The starting design is an antibody Fv that sits across the strands and a helix of its target, a TonB C-terminal domain-containing protein from Chromobacteriaceae.

Target: MRKTKWLAGLLAAGMAAGAVAAGCSHQEAPDYPLKALRDEVGGVVKVMFQTRADGTVAGIQSADWRQIPPQYRSGFRYEINKALREYRCTPGASLTQEFAFRMEEE

Starting design: VH: QVQLVQSGAEVKKPGASVKVSCKAFGYTFTSYTMHWVRQAPGQGLEWVGWIIPLSGGTNYAQKFQGRVTMTRDTSISTAYMELSRLRSDDTAVYYCARESPKRYAADIWGQGTMVTVSS VL: DIQMTQSPSSVSASVGDRVTIACRASESIYEYLNWYQQRPGKAPQLLIYAADNLQSGVPSRFSGSGSGTDFTLTINSLQPEDFATYYCQQADGFTPTFGGGTKLEIK

Computed backbone of the complex, before any changes:
Amino acid sequence: MRKTKWLAGLLAAGMAAGAVAAGCSHQEAPDYPLKALRDEVGGVVKVMFQTRADGTVAGIQSADWRQIPPQYRSGFRYEINKALREYRCTPGASLTQEFAFRMEEE
Amino acid sequence: QVQLVQSGAEVKKPGASVKVSCKAFGYTFTSYTMHWVRQAPGQGLEWVGWIIPLSGGTNYAQKFQGRVTMTRDTSISTAYMELSRLRSDDTAVYYCARESPKRYAADIWGQGTMVTVSS
Amino acid sequence: DIQMTQSPSSVSASVGDRVTIACRASESIYEYLNWYQQRPGKAPQLLIYAADNLQSGVPSRFSGSGSGTDFTLTINSLQPEDFATYYCQQADGFTPTFGGGTKLEIK
């Protein structure tokens, strides 16, 4: 019997054309939301965010939800916010991060 | 002394624009997110958007997309909110509020700016 | 957007009473709920952040509790200066939203 796992991870961070060529000295993968894991819901969330003078995340400017139904988004938002609170990035930057929540076969 | 001081009351006609200012005192302006929140007479609080003073990045409530522009001038520690194509239901007190990065809460508020839209 | 529902919309109580104000979120916001006090004609002031943490300078008669979707603000031993409107606000969504407010009238 094959087992299926749902995993959360980071996809390559994208930078907009003309953005500061900058990254994060620390990044964190979010945990998988328990309700989404139970119900086998996954997808990709692409967030654009701004950083403060100390390199911490100041706010999420936008999010692009792919394949994640609206009723599950609160759990993914919570886990993404929790991960982003641990980020340390270039100060005063506009950055993009994709978070993948994928089912893998073992 | 940490405070936010806003520009004075405005009276506008429908279709016009208004620009409200919010000057920060007593703290490092570029270290804190600035929110704009409005309150129609006798009504509750409504979030309009935020600006990150260091980068100039913004986020607006969907209701205001296309009508609101938030800017700042870091040399004078001042944030601005401009609302265009005004209508009578934009009549409200507009507040700026500083967000504490550790508490994720608005810990300092401006005194408010009354904007009245009437023909 | 996450909808925040406050109840009751108004309450009258006497000095010395215990008052409880409820706030419900349309989806889980975990512990990320703030409470503000607004006196008539004044700007709001932060009372409580992250559900149960008192802001500096707030009297200990104020307390908050709850997590998930259901939250409570409690004022023990009500004082005359507590006449105000109280707002909850969620800080978990990408866009903050406020409850409709609870007006507290002191007899």

Numbering is sequential along each chain. Antibody residues carry a VH or VL label, and unlabelled residues are the target's. Every structure and outcome here is computed, not measured.

CDR-H2 covers the strands, with VH Trp50 against Gln50 and Gly59 through Gln61. From CDR-H3, VH Glu99 forms a salt bridge with Arg52. VL takes the helix, where VL Asp92 pairs with Arg77 and VL Tyr32 meets Tyr78 and Arg85. Each mutant is built on the best design so far, called the template.

## Mutant 1

With VH I52V and VL A91S, the modelled interface is likely better than the starting one. The smaller valine keeps isoleucine's contacts with Gln50 and Ala58, while serine gives up a faint touch on Arg85. Neither change explains the gain, but both swaps enter the template.

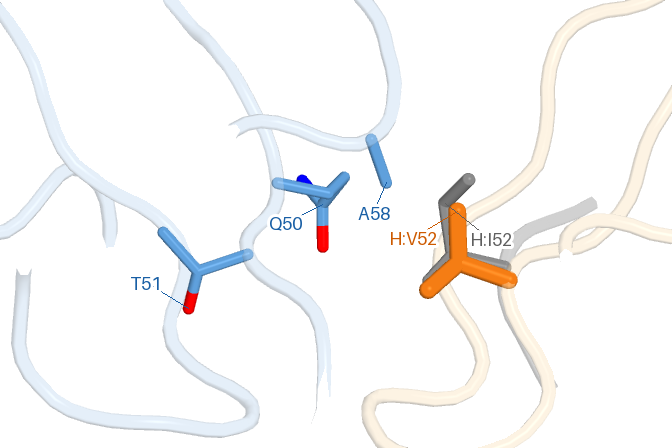
VH I52V beside Gln50, Thr51 and Ala58, with the old side chain gray, the new one orange and target residues blue. Throughout, dashed lines are the polar contacts of just the one model drawn; the text goes by what most predictions agree on, which may be fewer bonds.

## Mutant 2

VH W50Y is predicted to lower affinity sharply. Tryptophan spans Gln50, Gly59 and Gln61, and with tyrosine the antibody cannot be placed reliably. This template may depend on the broader ring, which stays.

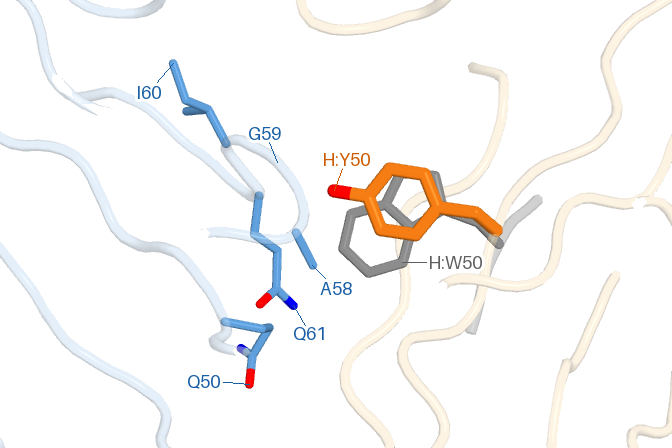
VH W50Y with Gln50 and Ala58 through Gln61.

## Mutant 3

For VH V52I with VH G57A, computed affinity declines. Isoleucine meets the same residues as valine, and alanine rests on Gln50, which glycine only grazes. These contacts offer no clear cause, and both swaps are dropped.

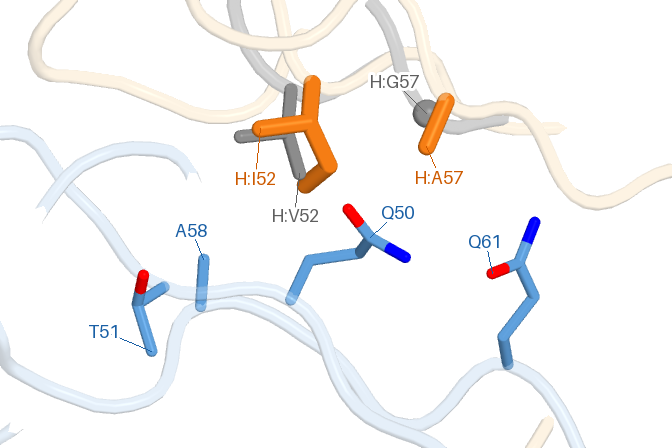
VH V52I and VH G57A near Gln50, Ala58 and Gln61.

## Mutant 4

The antibody bearing VH V52I and VL D52S is expected to stick less well than the template. VL position 52 has no lasting target contact either way. Suspicion falls on the isoleucine, shared with the previous mutant, although it still reaches Gln50 and Ala58.

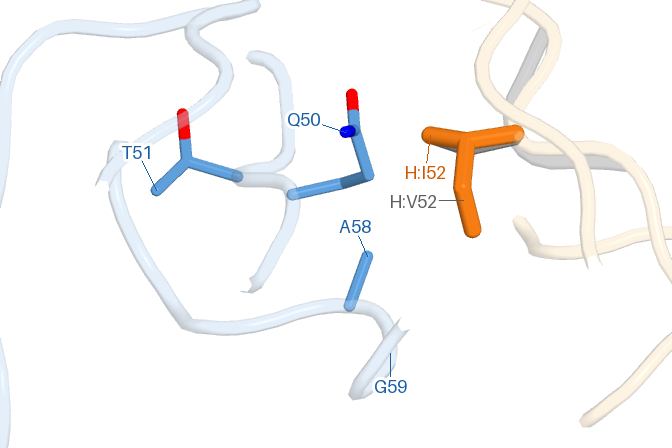
VH V52I beside Gln50, Thr51, Ala58 and Gly59.

## Mutant 5

When you put in VH L54I and VH Y104E, predicted affinity rises. Glutamate turns tyrosine's packing against Arg85 into a salt bridge, and isoleucine trades Pro91 for Arg52. Elsewhere, VH Asn59 gains a hydrogen bond to Ile60's backbone, while VH Glu99 loses its bridge. The new charge pair plausibly helps, but the swaps share the credit and go forward together.

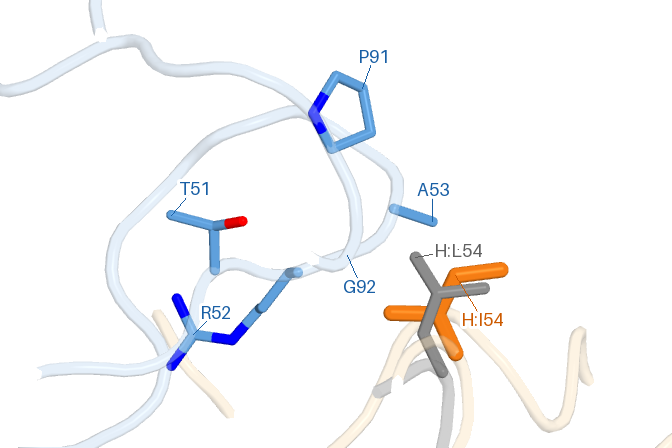
VH L54I among Arg52, Ala53, Pro91 and Gly92.

## Mutant 6

With VH T33D and VH G57L, the modelled interface is likely far worse than the template's. The original threonine only brushes Arg52 and Ala58, and the glycine Gln50 and Gln61. The mutant has no trustworthy pose, so contacts cannot say which swap hurts.

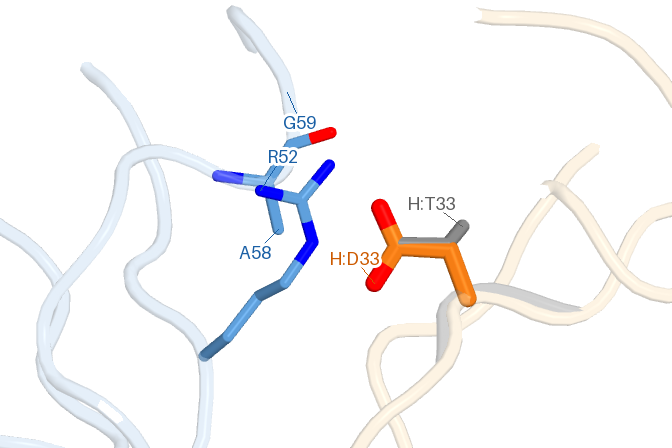
VH T33D, laid onto the template's pose, near Arg52, Ala58 and Gly59.

## Mutant 7

VH T33D with VL G93L is predicted to leave affinity about the same. Aspartate makes a salt bridge with Arg52, and leucine reaches Val57, Ile60 and Leu84, where glycine made almost no contact. Several CDR-H2 contacts disappear, perhaps offsetting those additions. The template is unchanged.

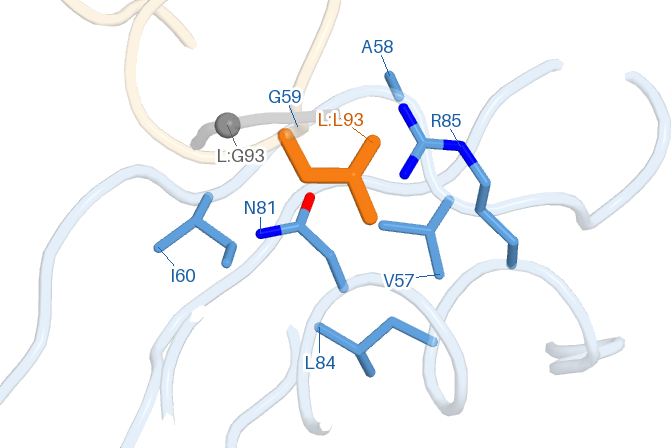
VL G93L near Val57, Ile60 and Leu84, with the old antibody laid onto the new pose.

## Mutant 8

For VH T33D with VL Y32R, computed affinity drops. Aspartate again pairs with Arg52, but arginine replaces tyrosine's hydrogen bond to Arg85 with a nearby positive charge. Repulsion may contribute, as may the loss of VH Asn59's bond to Ile60.

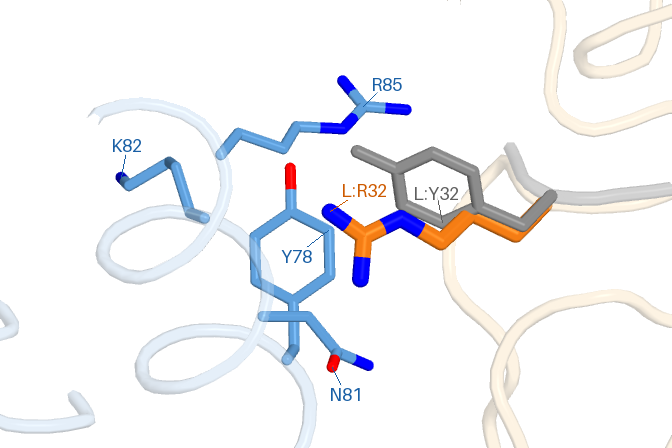
VL Y32R beside Tyr78, Asn81, Lys82 and Arg85.

## Mutant 9

The antibody bearing VH V52I, VL Y32R and VL D92G is expected to bind more weakly than the template. Isoleucine keeps valine's partners, arginine sits close to Arg85, and glycine removes the salt bridge to Arg77. A more positive VL probably suits this basic helix poorly, though no swap is isolated.

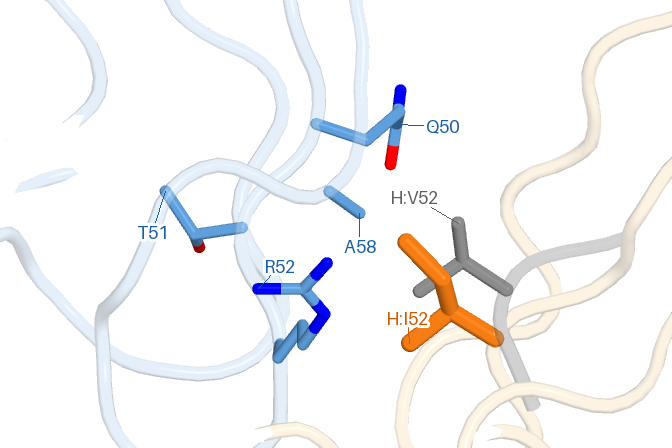
VH V52I with Gln50, Thr51, Arg52 and Ala58.

## Mutant 10

When you introduce VH P101G and VL D92N, predicted affinity falls. Glycine loses most of proline's contact with Arg52. Asparagine finds Tyr78 and the Ser74 backbone but, being neutral, cannot keep the Arg77 salt bridge. Either loss could matter.

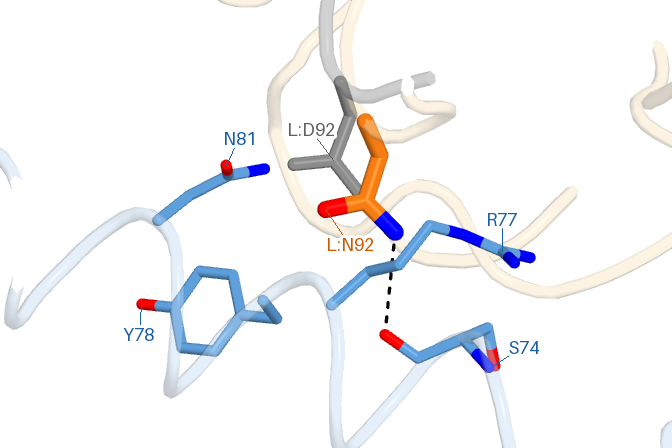
VL D92N among Ser74, Arg77, Tyr78 and Asn81.

## Mutant 11

With VL G93L alone, the modelled interface is likely better than the template's. Glycine merely grazes Arg77, whereas leucine lies between strand and helix, against Val57, Gly59, Ile60, Asn81, Leu84 and Arg85. Its backbone also hydrogen-bonds to Ile60 and Asn81, and VH Glu99 regains its Arg52 bridge.

Covering this partly hydrophobic patch probably drives the gain, and the swap is kept. The comparison suggests that VH T33D cancels the benefit in mutant 7, despite its salt bridge.

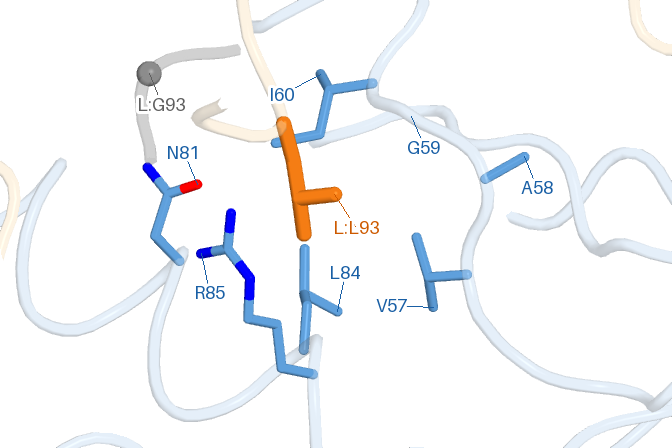
VL G93L with Val57, Ile60, Asn81 and Leu84, the old antibody overlaid on the new pose.

## Mutant 12

VH G57L with VL Y32R is predicted to weaken binding greatly. Leucine reaches Gln50 and Ser94, but VH Ser55 loses its hydrogen bond to Gln50 and VH Trp50 leaves Gln61. Arginine again approaches Arg85, so disturbances at two sites may be compounding.

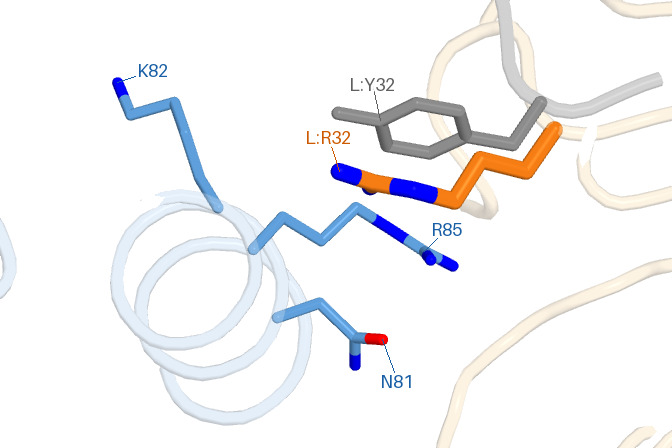
VL Y32R near Asn81, Lys82 and Arg85.

## Mutant 13

For VH V52L with VL E31D, computed affinity holds roughly steady. Leucine adds Ala58 to valine's Gln50 contact, while neither acid at VL position 31 engages the target. Gln50 exchanges its hydrogen bond with VH Ser55 for one with VH Thr58's backbone, possibly an even trade. Neither swap is adopted.

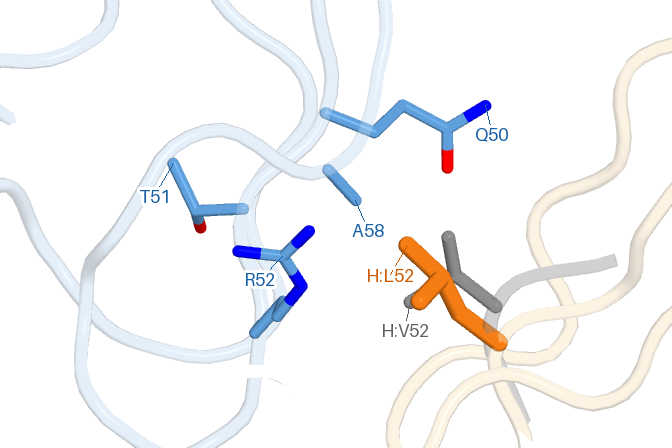
VH V52L beside Gln50, Thr51, Arg52 and Ala58.

## Mutant 14

The antibody bearing only VL Y32R is expected to stick about as well as the template. Arginine keeps the packing against Arg85 despite their like charges. Tyrosine no longer hydrogen-bonds there in this template, so there may be less to lose. The tyrosine stays.

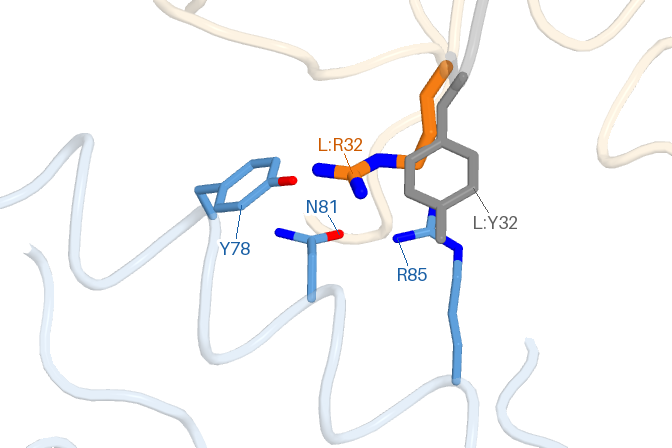
VL Y32R with Tyr78, Asn81 and Arg85.

## Mutant 15

When you put in VH P101D and VL L93Y, predicted affinity falls steeply. Aspartate loses proline's hold on Arg52, and VH Arg103 ends up near Arg85, a like charge. Tyrosine retains leucine's partners and adds Ala58, but VL Ser91 loses its backbone bond to Arg85. A changed CDR-H3 shape or the bulkier ring could be responsible.

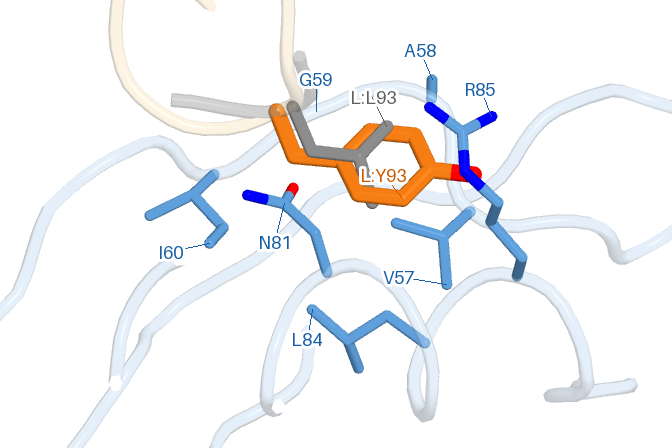
VL L93Y among Val57, Ala58, Ile60 and Leu84.

## Mutant 16

With VH N59A, VL L93H and VL F94M, the modelled interface is likely worse than the template's. Alanine loses the hydrogen bond to Ile60, histidine misses Val57 and Leu84, and methionine keeps only Ile60 and Arg77 from phenylalanine's broad footprint. Thinner hydrophobic packing is a plausible cause.

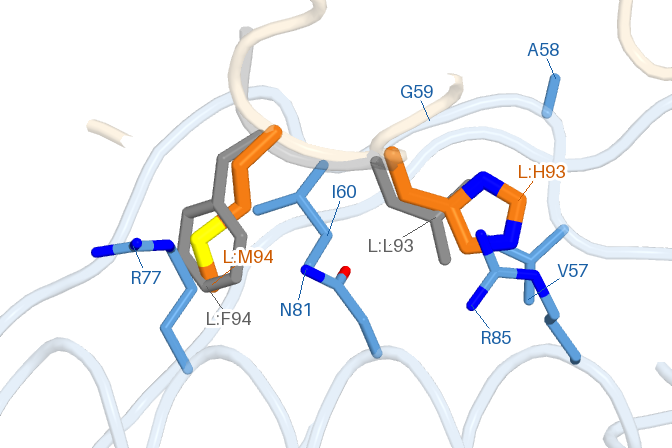
VL L93H and VL F94M near Val57, Ile60, Arg77 and Asn81.

## Mutant 17

VH G57L alone is predicted to lower affinity. Leucine gains Gln50, Ala93 and Ser94, but the hydrogen bonds from VH Ser55 to Gln50 and VH Thr58 to Gln61 vanish. The added bulk seems to cost its neighbours more than it brings.

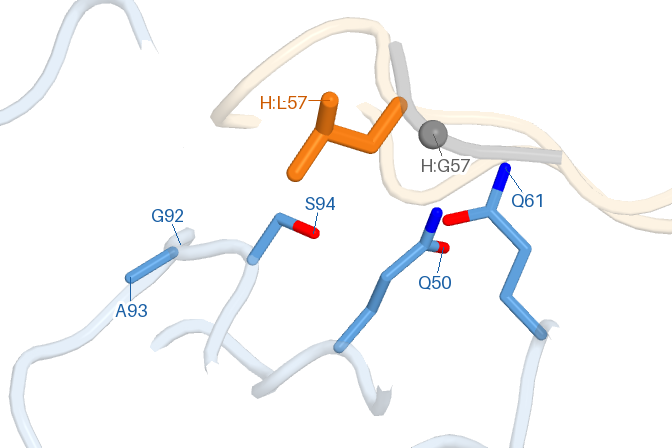
VH G57L beside Gln50, Gln61, Ala93 and Ser94.

## Mutant 18

For VH W50Y, V52L and G57L together, computed affinity improves. VH Tyr50 gives up tryptophan's Gln61 contact but hydrogen-bonds to Gln50 and the Gly59 backbone. VH Leu52 rests on Ala58, and VH Leu57 covers Gln50, Ala93 and Ser94. VH Ser55 and VH Thr58 now hydrogen-bond to Gly92 and Gln50 respectively.

All three swaps are kept, although VH W50Y (on an earlier template) and VH G57L each fare worse alone. The smaller ring may let the loop settle around the leucines.

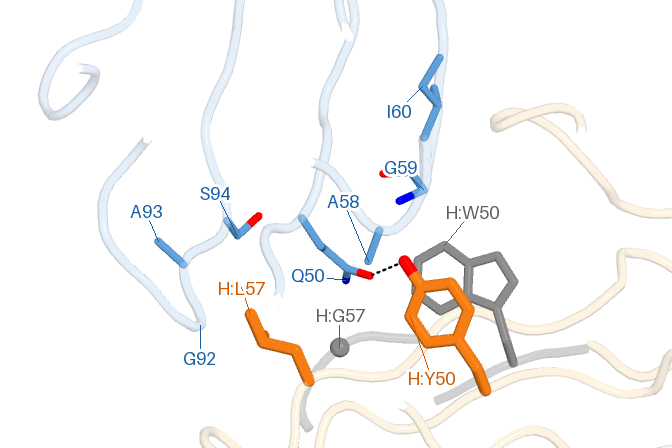
VH W50Y and VH G57L with Gln50, Gly59, Ala93 and Ser94.

## What the target wants

Mutant 18 is the best design overall, predicted to bind far better than the start. It carries VH W50Y, I52L, L54I, G57L and Y104E, plus VL A91S and G93L.

Final design: VH: QVQLVQSGAEVKKPGASVKVSCKAFGYTFTSYTMHWVRQAPGQGLEWVGYILPISGLTNYAQKFQGRVTMTRDTSISTAYMELSRLRSDDTAVYYCARESPKREAADIWGQGTMVTVSS VL: DIQMTQSPSSVSASVGDRVTIACRASESIYEYLNWYQQRPGKAPQLLIYAADNLQSGVPSRFSGSGSGTDFTLTINSLQPEDFATYYCQQSDLFTPTFGGGTKLEIK

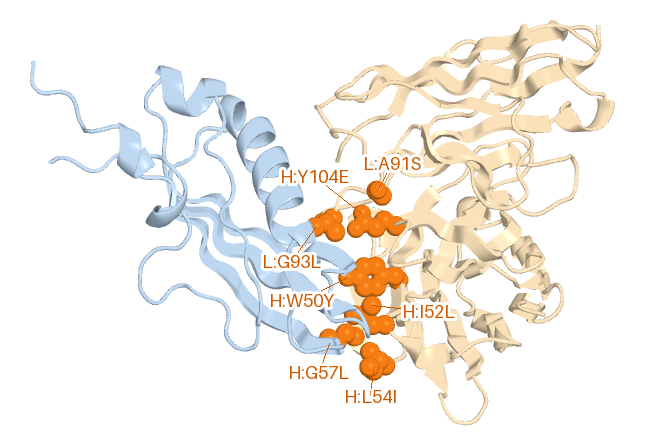
The final complex, with the target pale blue, the antibody pale orange and side chains that differ from the start as orange spheres.

Between strand and helix, the predictions favor hydrophobic packing: leucine at VL 93, the clearest single gain, beside the aromatic VL Phe94. Along the strands they favor a hydrogen-bonding VH Tyr50 together with VH Leu52 and VH Leu57, while VH Asn59 holds Ile60's backbone. The favored designs also meet the target's arginines with acids, pairing VH Glu99 with Arg52, VH Glu104 with Arg85 and VL Asp92 with Arg77.

The predictions discourage making VH W50Y or G57L alone. Less certainly, since these come in combinations, they argue against aspartate at VH 33, isoleucine at VH 52, rings at VL 93, and removing VH Pro101 or VL Asp92. Arginine at VL 32, next to Arg85, is at best neutral.